# Editing a nanobody against lactoylglutathione lyase

The target is lactoylglutathione lyase from Pseudomonadota: METNSDKPRVLSYGHALFMVEDLEKSVKFYTEKLGFVVRPAKPLADGRTFAAFEQGIALVAGRKPDHRQIDHVAFEVNDVRAMRDRLKKDGVPFFTDLHDGPYGLTIYIADLDGLKVELYQPGLKAEAASI

The starting nanobody, numbered sequentially rather than by an antibody scheme: EVQVVESGGGLVQPGGSLRLSCAASGFSFSEVSVVIAWYRQAPGNQHERVAIIFLDMKTIYRDSVKGRFTISRDNAKNTGYLQMNSLKSEDTAVYYCATSVLTGGPSSELIEYWGQGTQVTVSS

Here is the predicted structure of the unmutated complex.
């Protein structure tokens, strides 16, 4: 018998990352027209800047007019290692295996349509390989 | 410098075949996590994903190409492929290879690199 607390599951929505044409103009739209509150954020590893909002979206520059608008969606899980193991067993495709991300220990998987889904657990890090 | 370069496009008749190649440089498929996708774009349309091959070699295809197209990869050659059979006029588009690469370091990120595209034209 398994209880709900013993199963890996999504706890909460994290964010969605949108690609936009002009980051500064888009930030002004969300803050000035919609009242979004900017959260502190580090630049991406490739040097691109982005903006994150307390309201659960993030924006990154570089969208071309005919390119997709959504890069990925992200969710906090209760147990990312157990989630990873279950999803592997179920045959779910992975963009990444376990790694240290900005929000904790992280995997990226694909949904049925190939959308990137980020699953993370705060407060954990990937274990270093022994020797 | 990271580069992704497509090749193998051209003009074919309906029912014909083409094989597209996606050559990567500046990173190694054998040393980093890489997921390879093929997109296409016809004039006036958004990019649409045609096929994707994941780390464990699982694949997803757009419904309109299932059974006709096959995505594959050769990690030793740092190359992805799209075999396109039974081509139709609606397959006419510029085809792009996109790679999703997990960066190294203390806070890894998933970065997407795109090639310049290769034209496929299916015309009688």
């Amino acid at each position: 018998m398994e209880t709900n607390s013993d199963k890996p599951r999504v706890l909460s929505y994290g964010h969605a990352l949108f690609m936009v044409e002009d980051l500064e103009k888009s930030v002004k739209f969300y803050t000035e027209k919609l009242g979004f509150v900017v959260r502190p954020a580090k630049p991406l590893a490739d040097g691109r800047t982005f903006a994150a909002f307390e309201q659960g979206i993030a924006l990154v520059a570089g969208r071309k007019p005919d390119h997709r608008q959504i890069d990925h969606v992200a969710f906090e899980v209760n147990d990312v290692r157990a989630m990873r193991d279950r999803l592997k067993k179920d045959g779910v495709p992975f963009f990444t295996d376990l790694h240290d991300g900005p929000y904790g220990l992280t995997i990226y998987i694909a949904d049925l349509d190939g959308l990137k889904v980020e699953l993370y657990q705060p407060g954990l890090k990937a274990e270093a390989a022994s020797i | 410098e990271v580069q992704v370069v497509e090749s193998g496009g051209g003009l074919v008749q309906p029912g014909g075949s083409l094989r597209l190649s996606c050559a990567a440089s500046g990173f190694s498929f054998s040393e980093v996590s890489v997921v390879i996708a093929w997109y296409r774009q016809a004039p006036g349309n958004q990019h649409e994903r045609v096929a994707i091959i994941f780390l464990d070699m699982k694949t997803i295809y757009r419904d309109s190409v299932k059974g006709r197209f096959t995505i594959s990869r050769d990690n030793a050659k740092n190359t992805g492929y799209l075999q396109m059979n039974s081509l139709k006029s609606e397959d006419t588009a510029v085809y792009y290879c996109a790679t999703s690469v997990l960066t190294g370091g203390p806070s890894s990120e998933l970065i997407e690199y795109w090639g310049q595209g290769t034209q496929v034209t299916v015309s009688s």

Every structure and outcome here is computed, and nothing said about binding has been measured.

## S100->R

The first mutant carries S100->R in CDR3 and scores far below the starting design. The binder's serine only brushes target F95 and K116, and with arginine the nanobody cannot be placed reliably. A long, positive side chain may be hard to fit beside the positive K116. The starting design remains the incumbent, the best so far and the base for the next mutant.

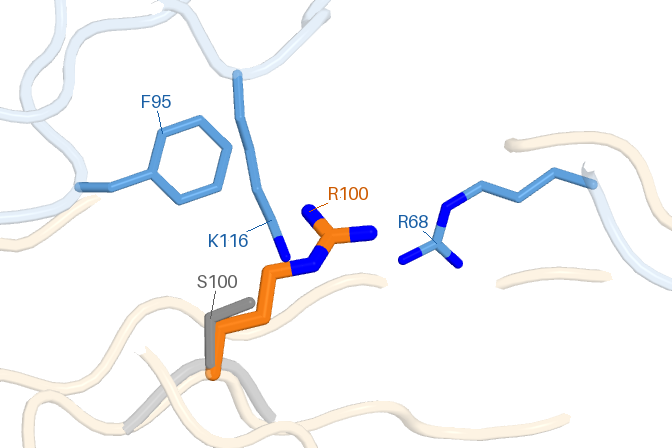
S100->R, overlaid on the earlier design's pose, with the old side chain in gray, the new one in orange and target R68, F95 and K116 in blue. The close-ups each come from a single predicted structure, whose polar contacts are dashed; the text counts only contacts that most of the models share.

## F54->W

With F54->W in CDR2, predicted binding is much weaker. The phenylalanine rests on a nonpolar patch formed by target P93, F95 and A110, while the mutant has no dependable docking position. Tryptophan is also aromatic, so its extra bulk is the likely problem.

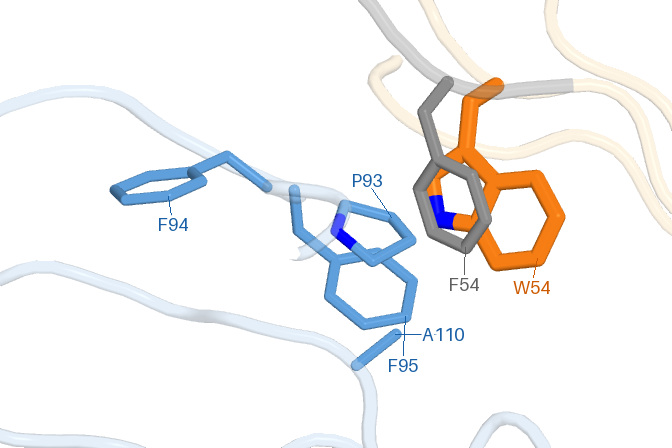
F54->W beside target P93, F94, F95 and A110.

## F54->I

At the same position, F54->I ranks lower than the incumbent. This complex is also too uncertain to read contacts from. Isoleucine is hydrophobic, but its short, branched shape probably cannot cover target P93, F95 and A110 as a flat ring does. The binder keeps F54.

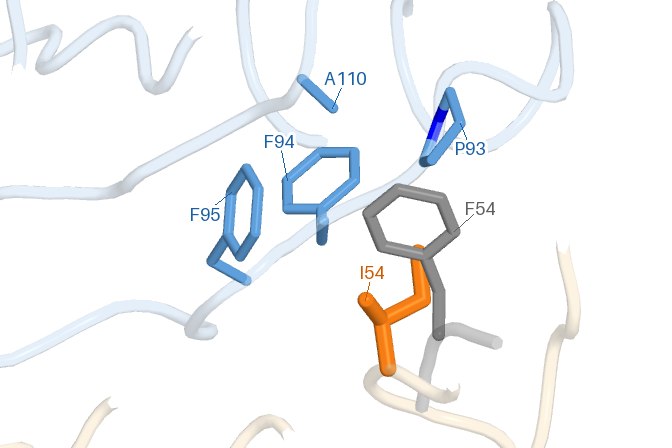
F54->I with target P93, F94, F95 and A110.

## I60->H

The CDR2 edit I60->H leaves the ranking about the same. Isoleucine grazes target P93, D111, L112 and G114, and histidine grazes only P93. Elsewhere, binder L55 gains a backbone hydrogen bond with target F94, while binder R49, K58 and S108 lose contacts with target D113, P93 and H99, respectively. Position 60 appears peripheral, and the edit is not kept.

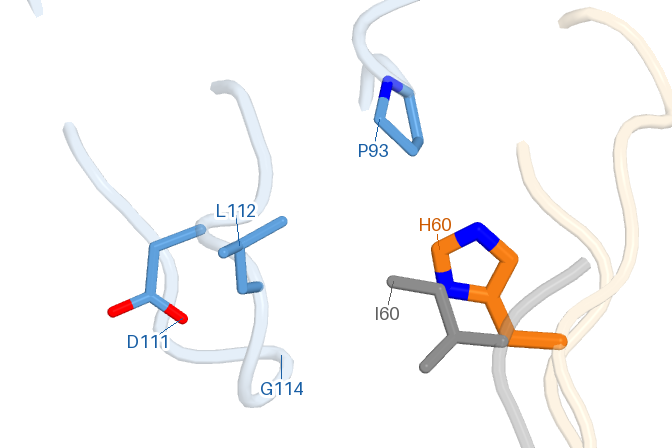
I60->H near target P93, D111, L112 and G114.

## V35->M

In CDR1, V35->M makes the modelled interaction far weaker. Valine sits against target F95, a ring that binder I52, F54, L55 and L110 also touch. The mutant yields no trustworthy complex, perhaps because this crowded spot has no room for the longer methionine.

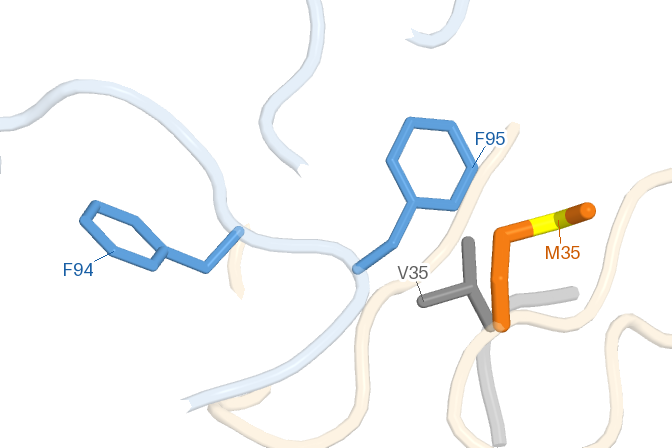
V35->M next to target F94 and F95.

## D56->N

Predicted binding is stronger with D56->N in CDR2. The aspartate has no consistent partner, whereas asparagine hydrogen-bonds to the backbone of target V92 and F94 and lies against P93 and F94. Unlike a charged aspartate, its amide can donate hydrogen bonds to backbone carbonyls, which plausibly explains the gain.

The neighbours settle in too: binder F54 now touches target F94, and binder L55 forms a backbone hydrogen bond with it. Farther away, binder H47 gains a hydrogen bond to target H67, and binder E112 loses both its salt bridge to target K116 and its closeness to the like-charged D71. This mutant becomes the incumbent.

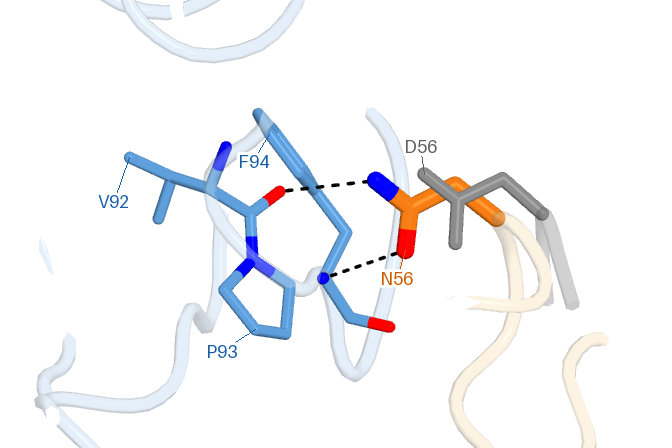
D56->N alongside target V92, P93 and F94.

## L102->Q + E109->R + L110->I

The CDR3 combination L102->Q + E109->R + L110->I ranks far lower. In the incumbent, L102 leans on target T96 and H99, E109 lies along target L44, A45 and D46, and L110 nestles among target F95, T96, Y108 and K116. The mutant's placement is unresolved. Polarity, charge and branching all change together, so no single edit can be blamed, and none is kept.

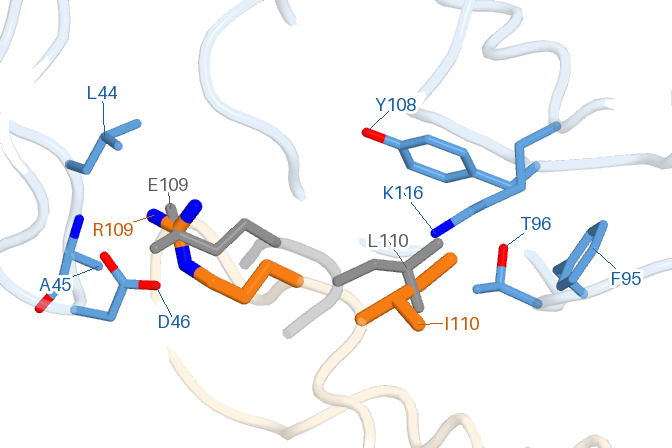
L110->I and E109->R among target L44, A45, D46, F95, T96, Y108 and K116.

## V35->D

Back in CDR1, V35->D scores far below the incumbent. Valine offers target F95 a nonpolar surface, and with aspartate no convincing arrangement of the two proteins emerges. The side chains are similar in size, so the likely cost is burying a charge against an aromatic ring.

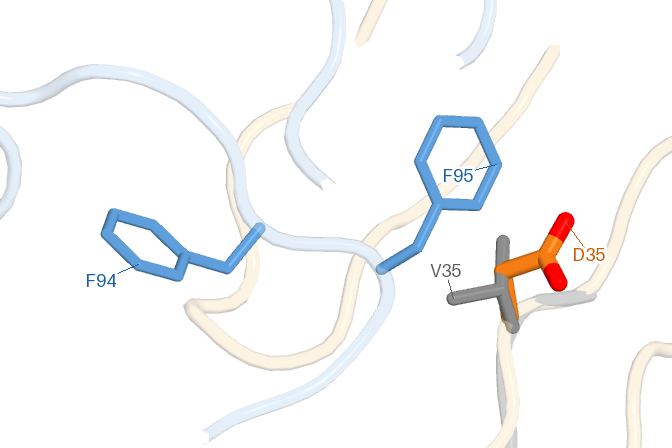
V35->D beside target F94 and F95.

## I60->N + E109->K + I111->A

The modelled interaction gets much weaker with I60->N + E109->K + I111->A, spanning CDR2 and CDR3. Before the edits, binder I60 makes only glancing contacts, E109 meets target L44, A45 and D46, and I111 rests on target D46. Afterwards, the binding geometry is uncertain. Lysine might seem a better neighbour than glutamate for the negative D46, yet both combinations with a positive residue at 109 fare badly. Neither isolates that edit.

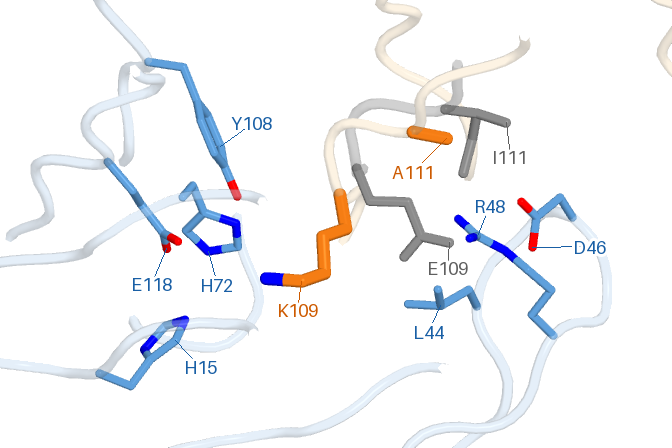
E109->K and I111->A with surrounding target residues, including L44, D46 and R48.

## E112->H

Near the end of CDR3, E112->H makes predicted binding far weaker. The glutamate forms a salt bridge with target R68, and the mutant has no well-defined position on the target. Histidine is mostly neutral, so losing that charge pair is a reasonable explanation.

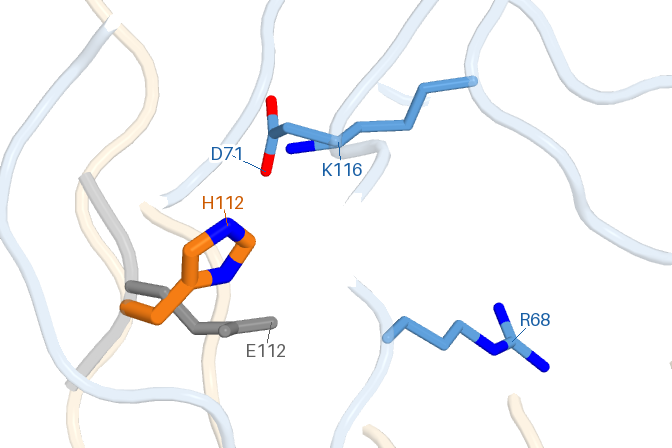
E112->H near target R68, D71 and K116.

## S108->Y

The mutant with S108->Y in CDR3 scores about level with the incumbent. Serine and tyrosine both touch target H99 and make the same backbone-to-backbone hydrogen bond with target D100. That bond needs no particular side chain, which may be why so large a change matters so little. Serine stays.

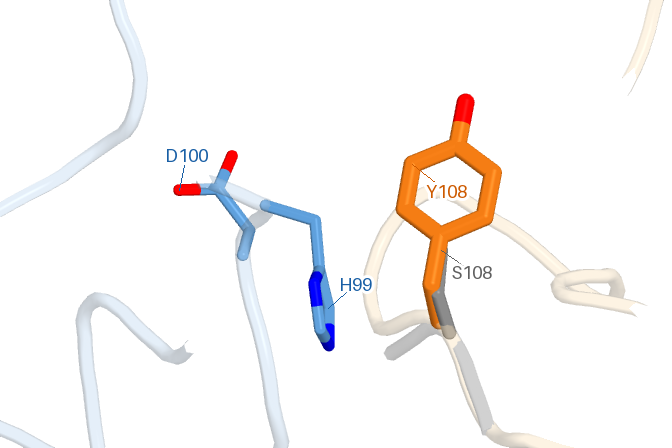
S108->Y with target H99 and D100.

## L55->I

With L55->I in CDR2, the design ranks far higher. Leucine makes a backbone hydrogen bond with target F94 and contacts T96. Isoleucine keeps both and also presses against target F94, F95 and D97. The two side chains are isomers, but isoleucine branches closer to the backbone, which seems to put its bulk where this loop can meet it. The new incumbent carries L55->I and D56->N.

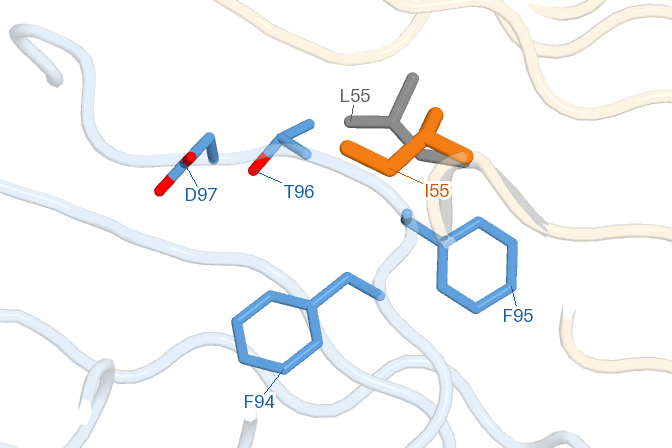
L55->I along target F94, F95, T96 and D97.

## S33->D + G104->K + S107->I

Together, S33->D + G104->K + S107->I make the modelled interaction stronger. In CDR1, S33 only skims target F95, while D33 contacts target T96 and hydrogen-bonds to the backbone of D97. In CDR3, S107 brushes target K42 and A45, while I107 settles on target G101 and P102, whose ring suits a nonpolar partner. Binder position 104 has no lasting contact either way.

The contacts point to positions 33 and 107, but the credit cannot be divided. All three edits enter the incumbent.

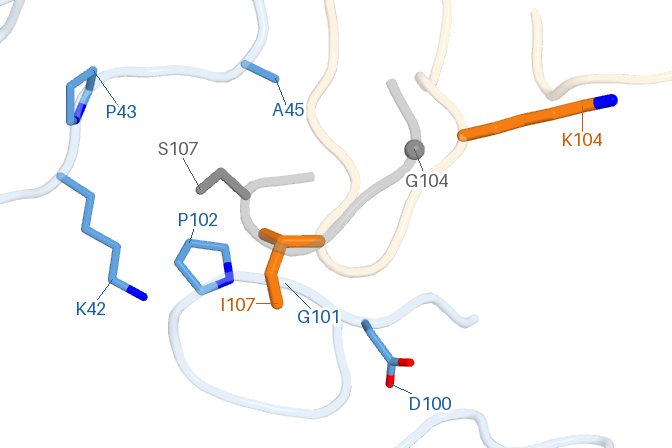
S107->I and G104->K with target K42, P43, A45, D100, G101 and P102.

## I55->Q

The CDR2 edit I55->Q scores far below the incumbent. Isoleucine lies along the target from F94 to D97, but glutamine holds no stable contact. Binder D33 also loses its hold on target T96 and D97, and binder N56 its hydrogen bond to target V92. New contacts elsewhere, such as binder K58 bonding to the backbone of target G91, do not compensate. A compact hydrophobic residue at 55 appears to help seat its neighbours.

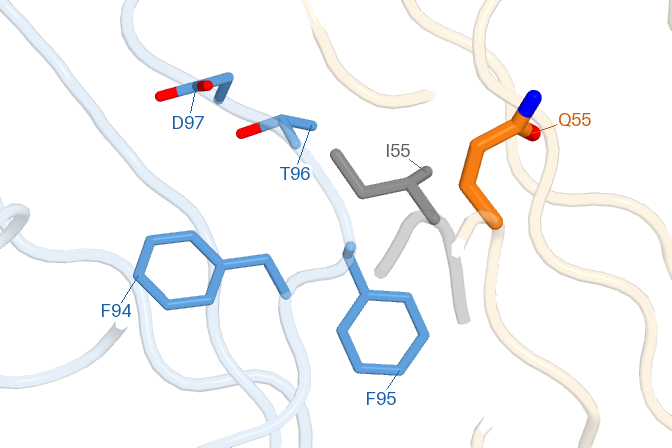
I55->Q beside target F94, F95, T96 and D97.

## N56->V + K58->S + E109->Y

Predicted binding is weaker for N56->V + K58->S + E109->Y. In CDR2, valine cannot make asparagine's hydrogen bonds to target V92 and F94 and merely grazes K88. Serine reduces lysine's contact with target G91 and P93 to a light touch on P93. In CDR3, tyrosine leaves target L44 and A45 for P102.

Binder S100 and L110 gain contacts, notably with target K116. The looser CDR2 may outweigh these, though the edits are not tested separately. The incumbent stands.

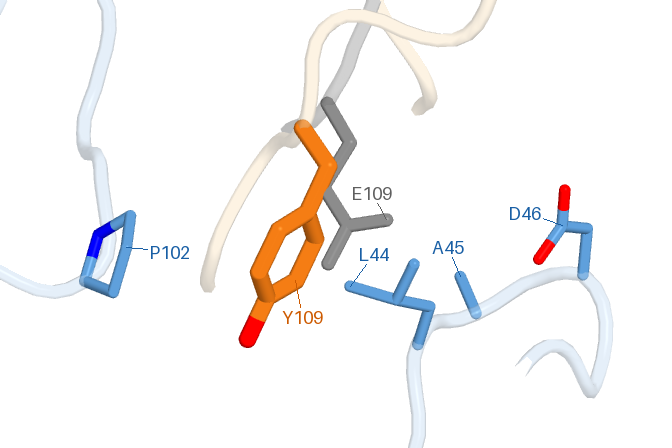
E109->Y with target L44, A45, D46 and P102.

## V35->A

The ranking is essentially unchanged by V35->A in CDR1. Alanine still touches target F95, and binder L110 and E112 regain their contacts with target K116. Set beside methionine and aspartate, this suggests that the position needs something small and nonpolar, not valine specifically. The incumbent keeps V35.

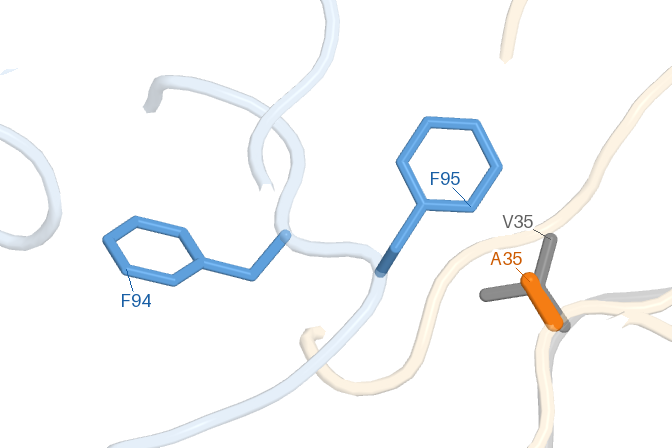
V35->A near target F94 and F95.

## F54->M

With F54->M in CDR2, the modelled interaction gets weaker. Methionine preserves the contacts with target P93, F94 and F95 but not A110, and binder D33 slips off target T96 and D97. A flexible chain seems to fill this patch less well than phenylalanine's rigid ring, so F54 stays.

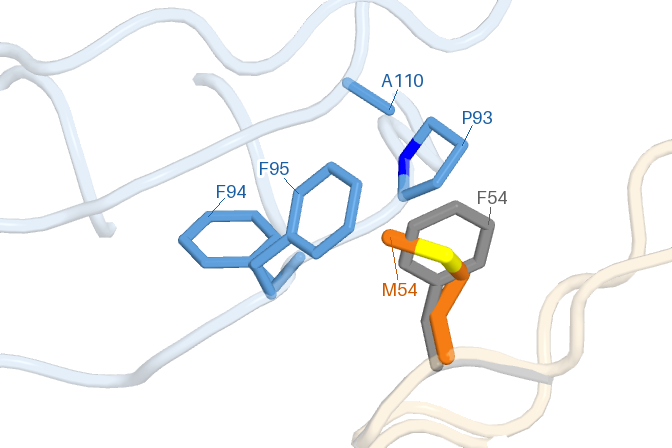
F54->M among target P93, F94, F95 and A110.

## The resulting design

The best design overall carries S33->D + L55->I + D56->N + G104->K + S107->I. It ranks far higher than the start, and its interface is predicted with confidence.

Its sequence is: EVQVVESGGGLVQPGGSLRLSCAASGFSFSEVDVVIAWYRQAPGNQHERVAIIFINMKTIYRDSVKGRFTISRDNAKNTGYLQMNSLKSEDTAVYYCATSVLTKGPISELIEYWGQGTQVTVSS

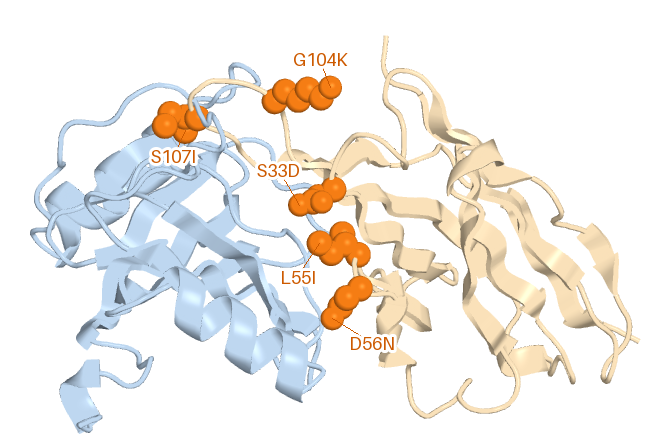
The whole final complex, with the target in pale blue, the binder in pale orange and the side chains that differ from the start as orange spheres.

## What this target wants from a binder

Above all, the predictions favor a close fit to the target loop from V92 to D97, which offers both nonpolar side chains and accessible backbone. Binder position 54 does best with phenylalanine, ahead of tryptophan, isoleucine and methionine. Position 55 favors isoleucine over leucine or glutamine, and position 56 favors asparagine, whose amide can bond to the backbone. Facing target F95, position 35 suits a small nonpolar residue such as valine or alanine.

In CDR3, the predictions favor glutamate at 112, paired with target R68. The best design also has hydrophobic residues at 102, 107, 110 and 111, glutamate at 109 and, in CDR1, aspartate at 33. These are edited only in combinations, so their individual importance is less certain. Binder positions 60 and 108 look more forgiving, accepting histidine and tyrosine respectively.

The changes to avoid, by these predictions, are extra length or negative charge at 35, a larger ring or no ring at 54, a polar glutamine at 55, arginine at 100 and loss of the acid at 112. Around the central loop, the edits that strengthen predicted binding on their own hardly alter side-chain size: one moves a branch, and the other turns an acid into an amide.